The surface we are looking at belongs to 2-C-methyl-D-erythritol 4-phosphate cytidylyltransferase from Alginatibacterium sediminis. It is a patch where helices, strands and loops meet, mixing glutamates and lysines with aromatic and aliphatic side chains, and a nanobody covers it mainly with CDR2 and CDR3.

Here is the target: MTLISFTAVIPAAGIGQRMQSKQAKQYMQLQGKSVLEHTLAVFDTHPLVSEIIVVVSPNDVEFEKMAVQLSTPLKTVLGGDERYDSVLAGLKSLPSHRWVLIHDAARPCLRTSDITRLIDSLEHFKHGAILASKVRDTMKRGDFEARIETTVERNQLWHAQTPQLFKSELLTEAIESALAAGIGLTDEAQAMEFAGYAVGLVEGHDDNLKITRPNDLALAQFYLDNQLGNKHA

And here is the starting nanobody: QVQLVESGGGLVQAEGSLRLSCLVSGDTFSDYSVGWYRQAPGKQREFVARIFPAGNINYADSVRGRFTISKDNSKKTLYLQMGSLQPEDTAVYYCRLDGFPDYWGQGTQVTVSS

Co-folded model of the target and the binder:
């Protein structure tokens, strides 16, 4: 019996939107490898991931320099101006009905066991699911003057993470439908929500941080070291 | 157990109309996106129309404006109203529930004579 296999789609075309400085965050160095290389390695080791799609900027000169050596087949696709353009480019490069794991290039600390848990969740969440972590701090909604407007009840609040696991055909149509309706998408799950799908939440780990600030590199280093020790123990 | 049974196919003259039905057994109907696909002789199965769980609809460009998809949740039935039929619409038409796993019907033949 042939097992279902999965494709990782890594949008990495973000050269200026969130980290406008000298170098895109996915190319910053962490233990002698780029953040992106660490991220790709997580999917390269997973037995159910049969293909990796990296979506790069048309002007990207850094990915080729990395000379990435993976066991899992990898291809690059040219992205667009926005995250959803890059995700769409990756999705449209695939045969229909493929299950895809959409993952942030700047999340190098993802655990392979959490990929497995997300895939296994399809037995319960028939249209897909995302990794997420429960909100633990009291949440406040502020007004435009930075005053507290209200305390938001944190029960059932989650921080969305990646990977986000969906069927490529359904996600493509959901993204296109949301964009046609003028929805400002912040992640792939939001498109599926707009289409009315019930999307699962799978609790991940706090160490699945997205690198957005210089201090995050040091924290990512700590998490990678801790995970390596646990795997070797 | 989920079963999908299409009906309403047949032979029709060009510019004619047909209405396909798909009866879905089981409790999964309202949770899935539901749609129609078709396969012409010697061609790959292709998308025709889908209703998302939110109720909005997507059509393939080749049928937009001529076909209308609808559903009745209480009867667990999916419909495809086909108008202005052309010989190129000749195919086996399948209903489908998309999810994990996908469910397909057995298909119903539509033949459009010129």
């Amino acid at each position: 019996m042939t097992l279902i296999s999965f494709t990782a789609v890594i949008p990495a075309a973000g050269i200026g939107q969130r980290m406008q400085s000298k170098q895109a965050k996915q190319y910053m160095q962490l233990q002698g490898k780029s953040v992106l290389e660490h991220t790709l390695a997580v999917f390269d080791t997973h037995p159910l991931v049969s293909e990796i799609i990296v979506v790069v900027s048309p002007n990207d000169v850094e990915f080729e320099k990395m000379a990435v050596q993976l066991s899992t087949p990898l291809k690059t696709v040219l992205g667009g101006d926005e995250r959803y353009d890059s995700v769409l480019a990756g999705l449209k490069s695939l045969p229909s009905h493929r299950w895809v794991l959409i993952h942030d290039a700047a999340r190098p600390c993802l655990r392979t066991s959490d990929i497995t848990r997300l895939i296994d969740s399809l037995e319960h969440f028939k249209h897909g699911a995302i990794l997420a972590s429960k909100v633990r701090d009291t949440m406040k909604r502020g007004d435009f003057e930075a005053r507290i407007e209200t305390t938001v009840e944190r029960n059932q609040l989650w921080h969305a993470q990646t990977p986000q696991l969906f069927k490529s055909e359904l996600l493509t149509e959901a993204i296109e439908s949301a964009l046609a309706a003028g929805i400002g998408l912040t992640d792939e799950a939001q498109a599926m929500e707009f289409a009315g799908y019930a999307v699962g939440l799978v609790e991940g780990h706090d160490d699945n941080l997205k690198i957005t600030r210089p201090n995050d590199l040091a924290l990512a280093q700590f998490y990678l070291d801790n995970q390596l020790g646990n795997k070797h123990a | 157990q989920v079963q999908l049974v299409e009906s309403g196919g047949g032979l029709v003259q060009a510019e004619g109309s047909l209405r396909l039905s798909c009866l879905v057994s089981g409790d999964t109907f309202s949770d899935y996106s539901v749609g129609w696909y078709r396969q012409a002789p010697g061609k790959q199965r292709e998308f025709v129309a889908r209703i998302f769980p939110a109720g909005n609809i997507n059509y393939a460009d080749s049928v937009r404006g001529r076909f209308t998809i609808s559903k009745d949740n209480s009867k667990k039935t999916l419909y495809l109203q086909m108008g202005s039929l052309q010989p190129e619409d000749t195919a086996v038409y399948y209903c489908r529930l998309d999810g994990f796993p996908d469910y397909w019907g057995q298909g119903t033949q539509v033949t459009v004579s010129s």

Residues are numbered sequentially along each chain, not by an antibody scheme. All the structures and binding outcomes here are computed, not measured. Each step mutates the current lead, the best design so far.

We begin with A54I/N58K/G99N. In the binder's CDR2, A54 rests on target A195 and shares a backbone hydrogen bond with it, while N58 grazes target E173. In CDR3, the G99 backbone bonds to target K167. Once these mutations are made, binding is expected to fall sharply. No reliable pose emerges, so we cannot single out a cause.

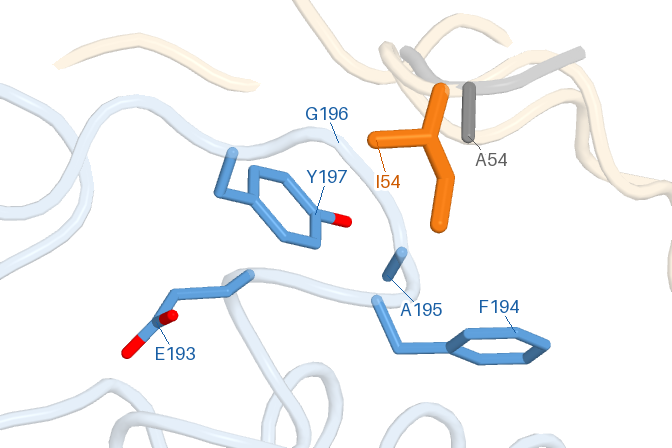
A54I is laid onto the earlier pose near target F194, A195 and G196, with the old side chain gray, the new one orange and the target blue. Throughout, dashed lines are the polar contacts of just the one model drawn; the text goes by what most predictions agree on, which may be fewer bonds.

Next is A54P alone, at that same backbone contact with target A195. As modeled, it appears to impair binding severely, leaving no dependable pose. Proline has no amide hydrogen and restricts the backbone, so it may disrupt the pairing between the chains.

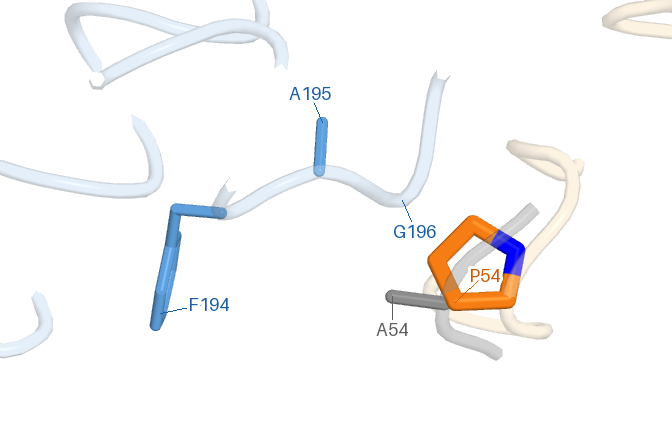
A54P is shown beside target F194, A195 and G196.

Now take D102Y, which replaces a CDR3 aspartate that forms a salt bridge with target K167. Note that predicted affinity is much weaker. The binder cannot be placed with confidence, but a bulky, neutral ring is plausibly a poor substitute for the lysine's charged partner.

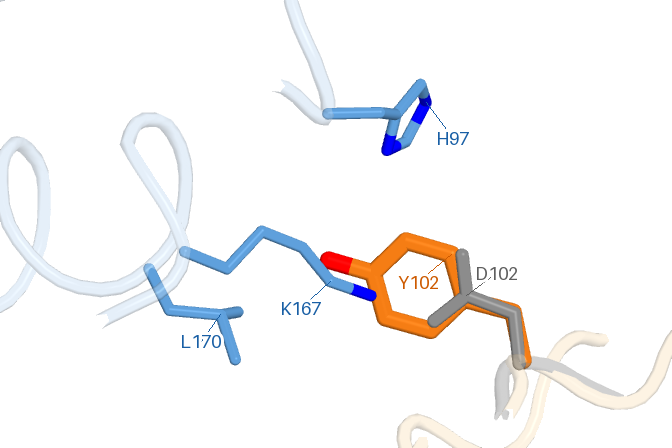
D102Y is laid onto the earlier pose with target H97, K167 and L170.

P53F changes a CDR2 proline lying against target G196 and Y197. With this variant, binding is expected to drop far below the current lead. The pose is uncertain; perhaps phenylalanine is too large for so close an approach, or the loop needs proline to hold its shape.

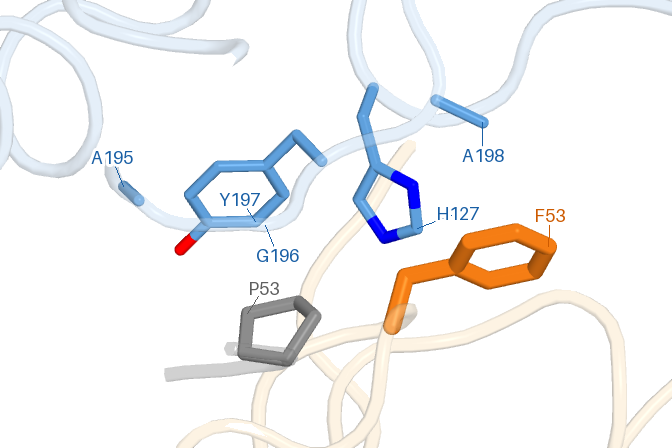
P53F is shown with target H127, G196 and Y197.

We return to N58K, now by itself, where the asparagine only brushes target E173. In the model, it appears to impair binding. Yet the lysine lies against E173 and forms salt bridges with target E173 and E176. These contacts do not explain the loss, and they remind us that an added charge pair need not pay off.

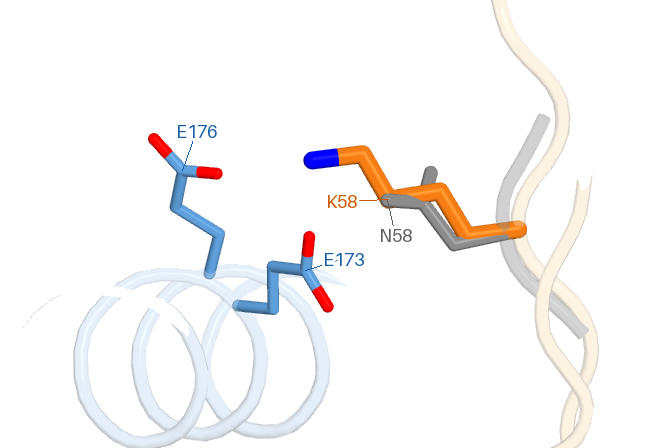
N58K is shown with target E173 and E176.

R50L/R96N/D102T removes three binder charges. R50 in CDR2 pairs with target E169 and E173 and leans on L170. In CDR3, R96 sits near the like charge of target K167, and D102 pairs with that lysine. Here, predicted affinity weakens. Binder L50 touches target E173, N96 has no stable partner, and T102 hydrogen bonds to target K167. Fresh contacts appear elsewhere, including binder Y37 against target H97, but they probably cannot repay the lost salt bridges.

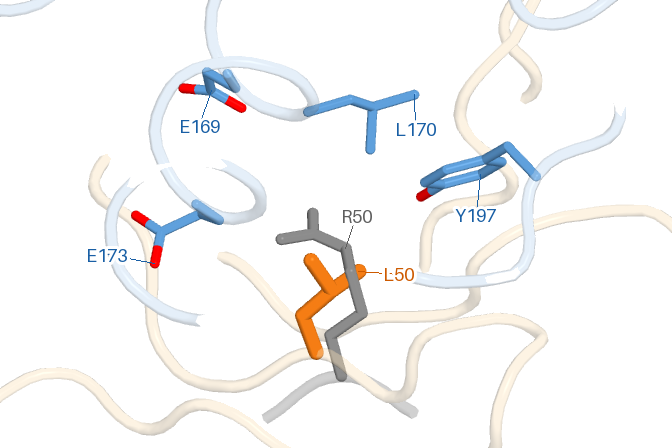
R50L is shown among target E169, L170, E173 and Y197.

The next step is S33L/N58D/F100L. S33 in CDR1 touches and hydrogen bonds to target Y197, and N58 skims target E173. F100 in CDR3 nestles among target I4, W99, L122 and K126, pairing its backbone with that of K126. Once this variant is considered, binding is expected to decrease. Binder L100 keeps only target W99, L33 shifts to target L170, and D58 makes no lasting contact. The bond from framework Y37 to target E169 also goes. Leucine may underfill the hydrophobic pocket, though the other mutations could share the blame.

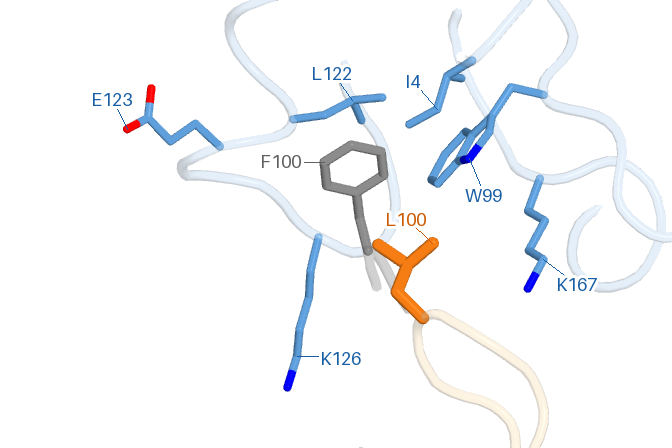
F100L is shown with target I4, W99, L122 and K126.

G99W puts a large ring on the binder glycine whose backbone bonds to target K167. What is modeled appears to damage binding badly, and no trustworthy pose results. This part of CDR3 may lack room for a side chain, or need a bend that glycine makes easily.

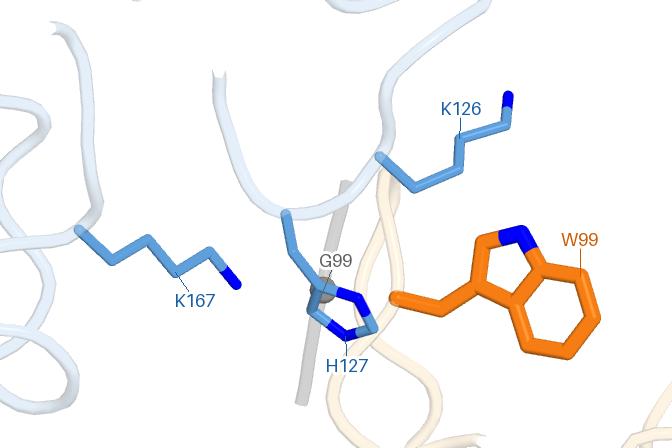
Binder G99W is shown near target K126, H127 and K167.

Consider D31S/S33K/D98G. In CDR1, D31 hardly reaches target H127, and S33 bonds to target Y197. D98 in CDR3 has a backbone hydrogen bond with target H127 and rests on L170, close to the like charge of E169. Predicted affinity is far weaker, with no clear pose to inspect. Lysine might crowd the target tyrosine, or glycine might loosen CDR3; we cannot separate the effects.

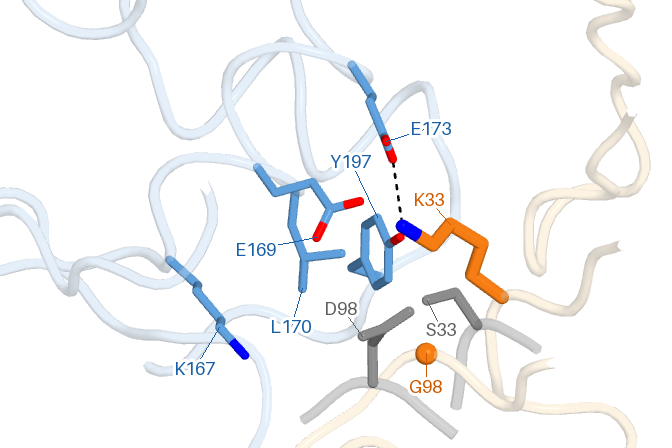
S33K and D98G are shown with target K167, E169, L170, E173 and Y197.

In Y32F/F52I/G99S, the CDR1 tyrosine lightly touches target K126 and H127, the CDR2 phenylalanine lies across target E173, A195 and Y197, and the glycine again bonds to target K167. With all three changed, binding is expected to decrease greatly, and the starting design remains the current lead. There is no reliable pose. The result fits a preference for glycine at binder position 99, but losing the ring at 52 could matter too.

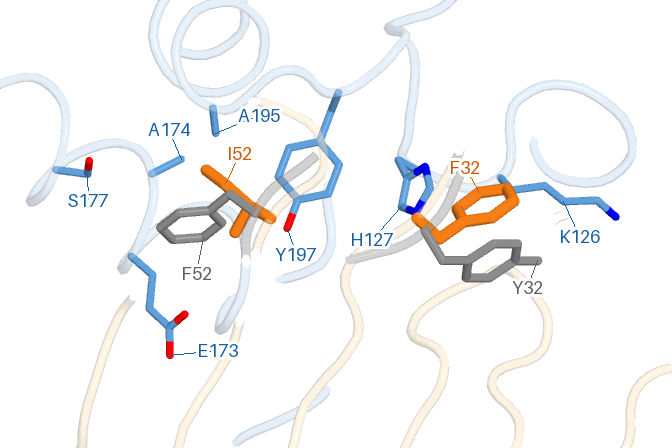
F52I and Y32F are laid onto the earlier pose with target K126, H127, E173, A195 and Y197.

N56L replaces a CDR2 asparagine that hydrogen bonds to target S177. As modeled, it appears to enhance binding, and it becomes the current lead. The leucine settles against F194 and A195 on a target helix. Binder F52 also gains target L170, and D31 gains a backbone bond with target H127, while S33 loses its packing against target Y197. Covering nonpolar surface is probably worth more here than a hydrogen bond that water could also supply.

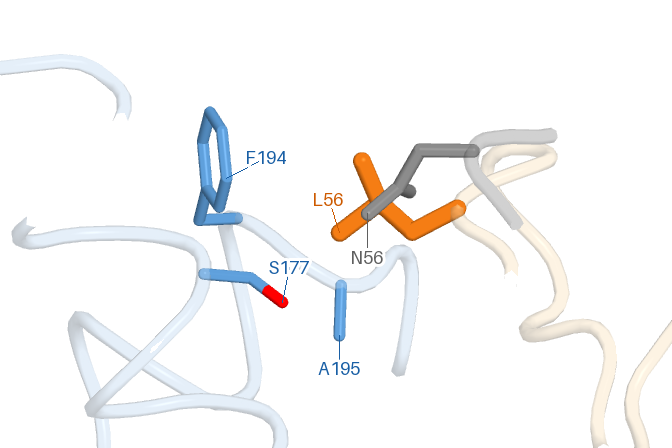
N56L is shown with target S177, F194 and A195.

On top of N56L comes D31T/A54G/F100Y. Binder D31 has its backbone bond with target H127, A54 touches and pairs with target A195, and F100 occupies the pocket beside target W99. Note that predicted affinity improves, so all three mutations carry forward. T31 and Y100 keep the contacts of the residues they replace, and G54 keeps the backbone bond while giving up the packing. The contacts offer no clear reason for the gain, and no single mutation can take the credit.

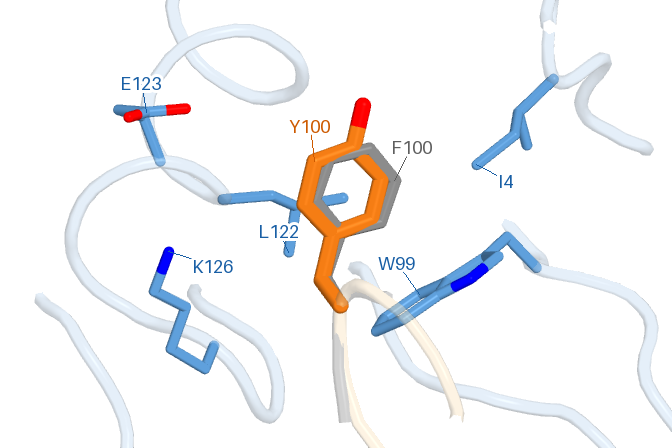
F100Y is shown among target I4, W99, L122 and K126.

F52H changes the binder ring that now lies against target L170, E173, A195 and Y197. Once it is made, binding is expected to increase, and this variant becomes the current lead. Histidine keeps those neighbors and adds hydrogen bonds to E173 and Y197. Binder N58 and S33 lose their own bonds to those residues, and the backbone bond with target H127 passes from binder T31 to D98. A ring that can both pack and hydrogen bond seems to suit this partly polar spot.

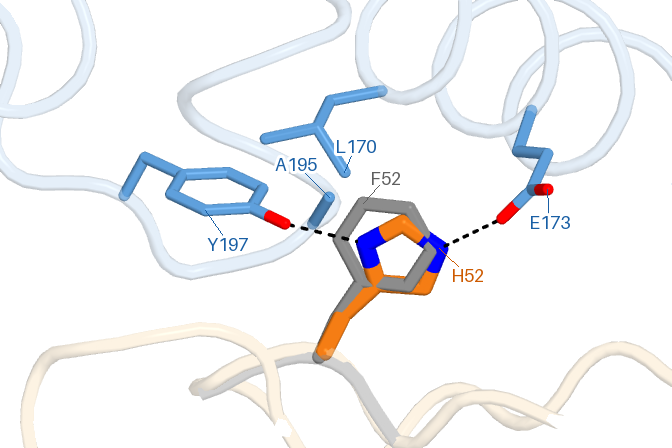
F52H is shown with target L170, E173, A195 and Y197.

Then we have S33T/N58D/D102L. In the current lead, S33 rests against target Y197, N58 against target E173, and D102 pairs with target K167. The modeled variant appears to impair binding severely, so it is not kept. Without a dependable pose we can only infer: leucine forfeits the salt bridge, and aspartate at 58 may be repelled by the target glutamate.

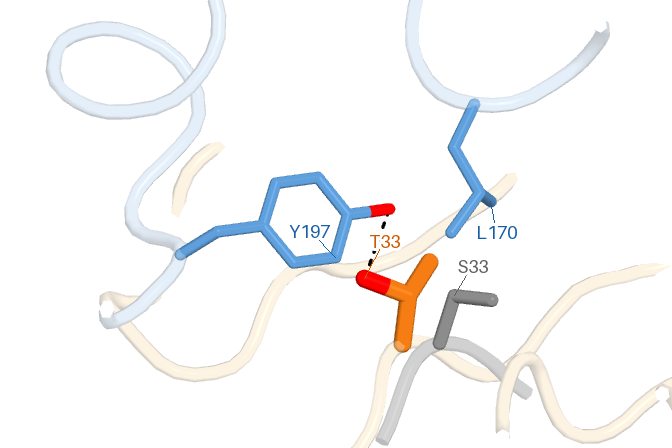
S33T is shown beside target L170 and Y197.

The best design overall therefore carries D31T/F52H/A54G/N56L/F100Y. It is predicted to bind far better than the start, and its interface is modeled with confidence.

Here is its sequence: QVQLVESGGGLVQAEGSLRLSCLVSGDTFSTYSVGWYRQAPGKQREFVARIHPGGLINYADSVRGRFTISKDNSKKTLYLQMGSLQPEDTAVYYCRLDGYPDYWGQGTQVTVSS

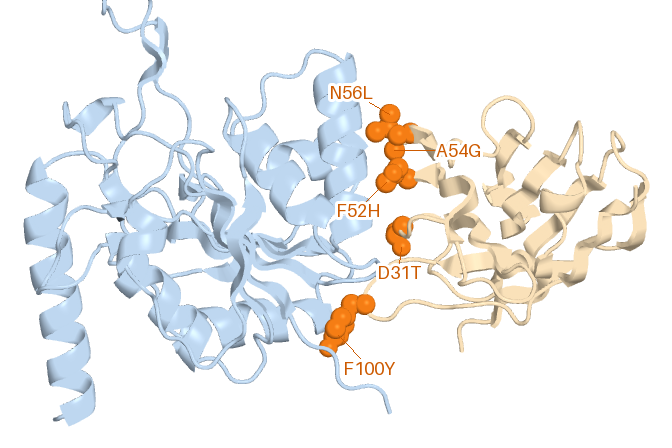
The whole final complex is shown with the target pale blue, the binder pale orange and the side chains that differ from the start as orange spheres.

So what does this target want from a binder? In CDR2, the predictions favor leucine at 56 against target F194 and A195, and histidine at 52, bonding to target E173 and Y197; each has the support of a single mutation. They also favor proline at 53 and a small residue at 54 whose backbone can pair with target A195. In CDR3, they favor glycine at 99 and aspartate at 102, facing target K167.

Less directly, since the evidence comes from combined mutations, they favor an aromatic ring at binder position 100 for the pocket of target I4, W99, L122 and K126, arginine at 50 opposite target E173, and serine at 33 beside target Y197. What they disfavor is bulk at binder positions 53 or 99, proline at 54, a charge of either sign at 58, and giving up the existing salt bridges to target K167 and E173.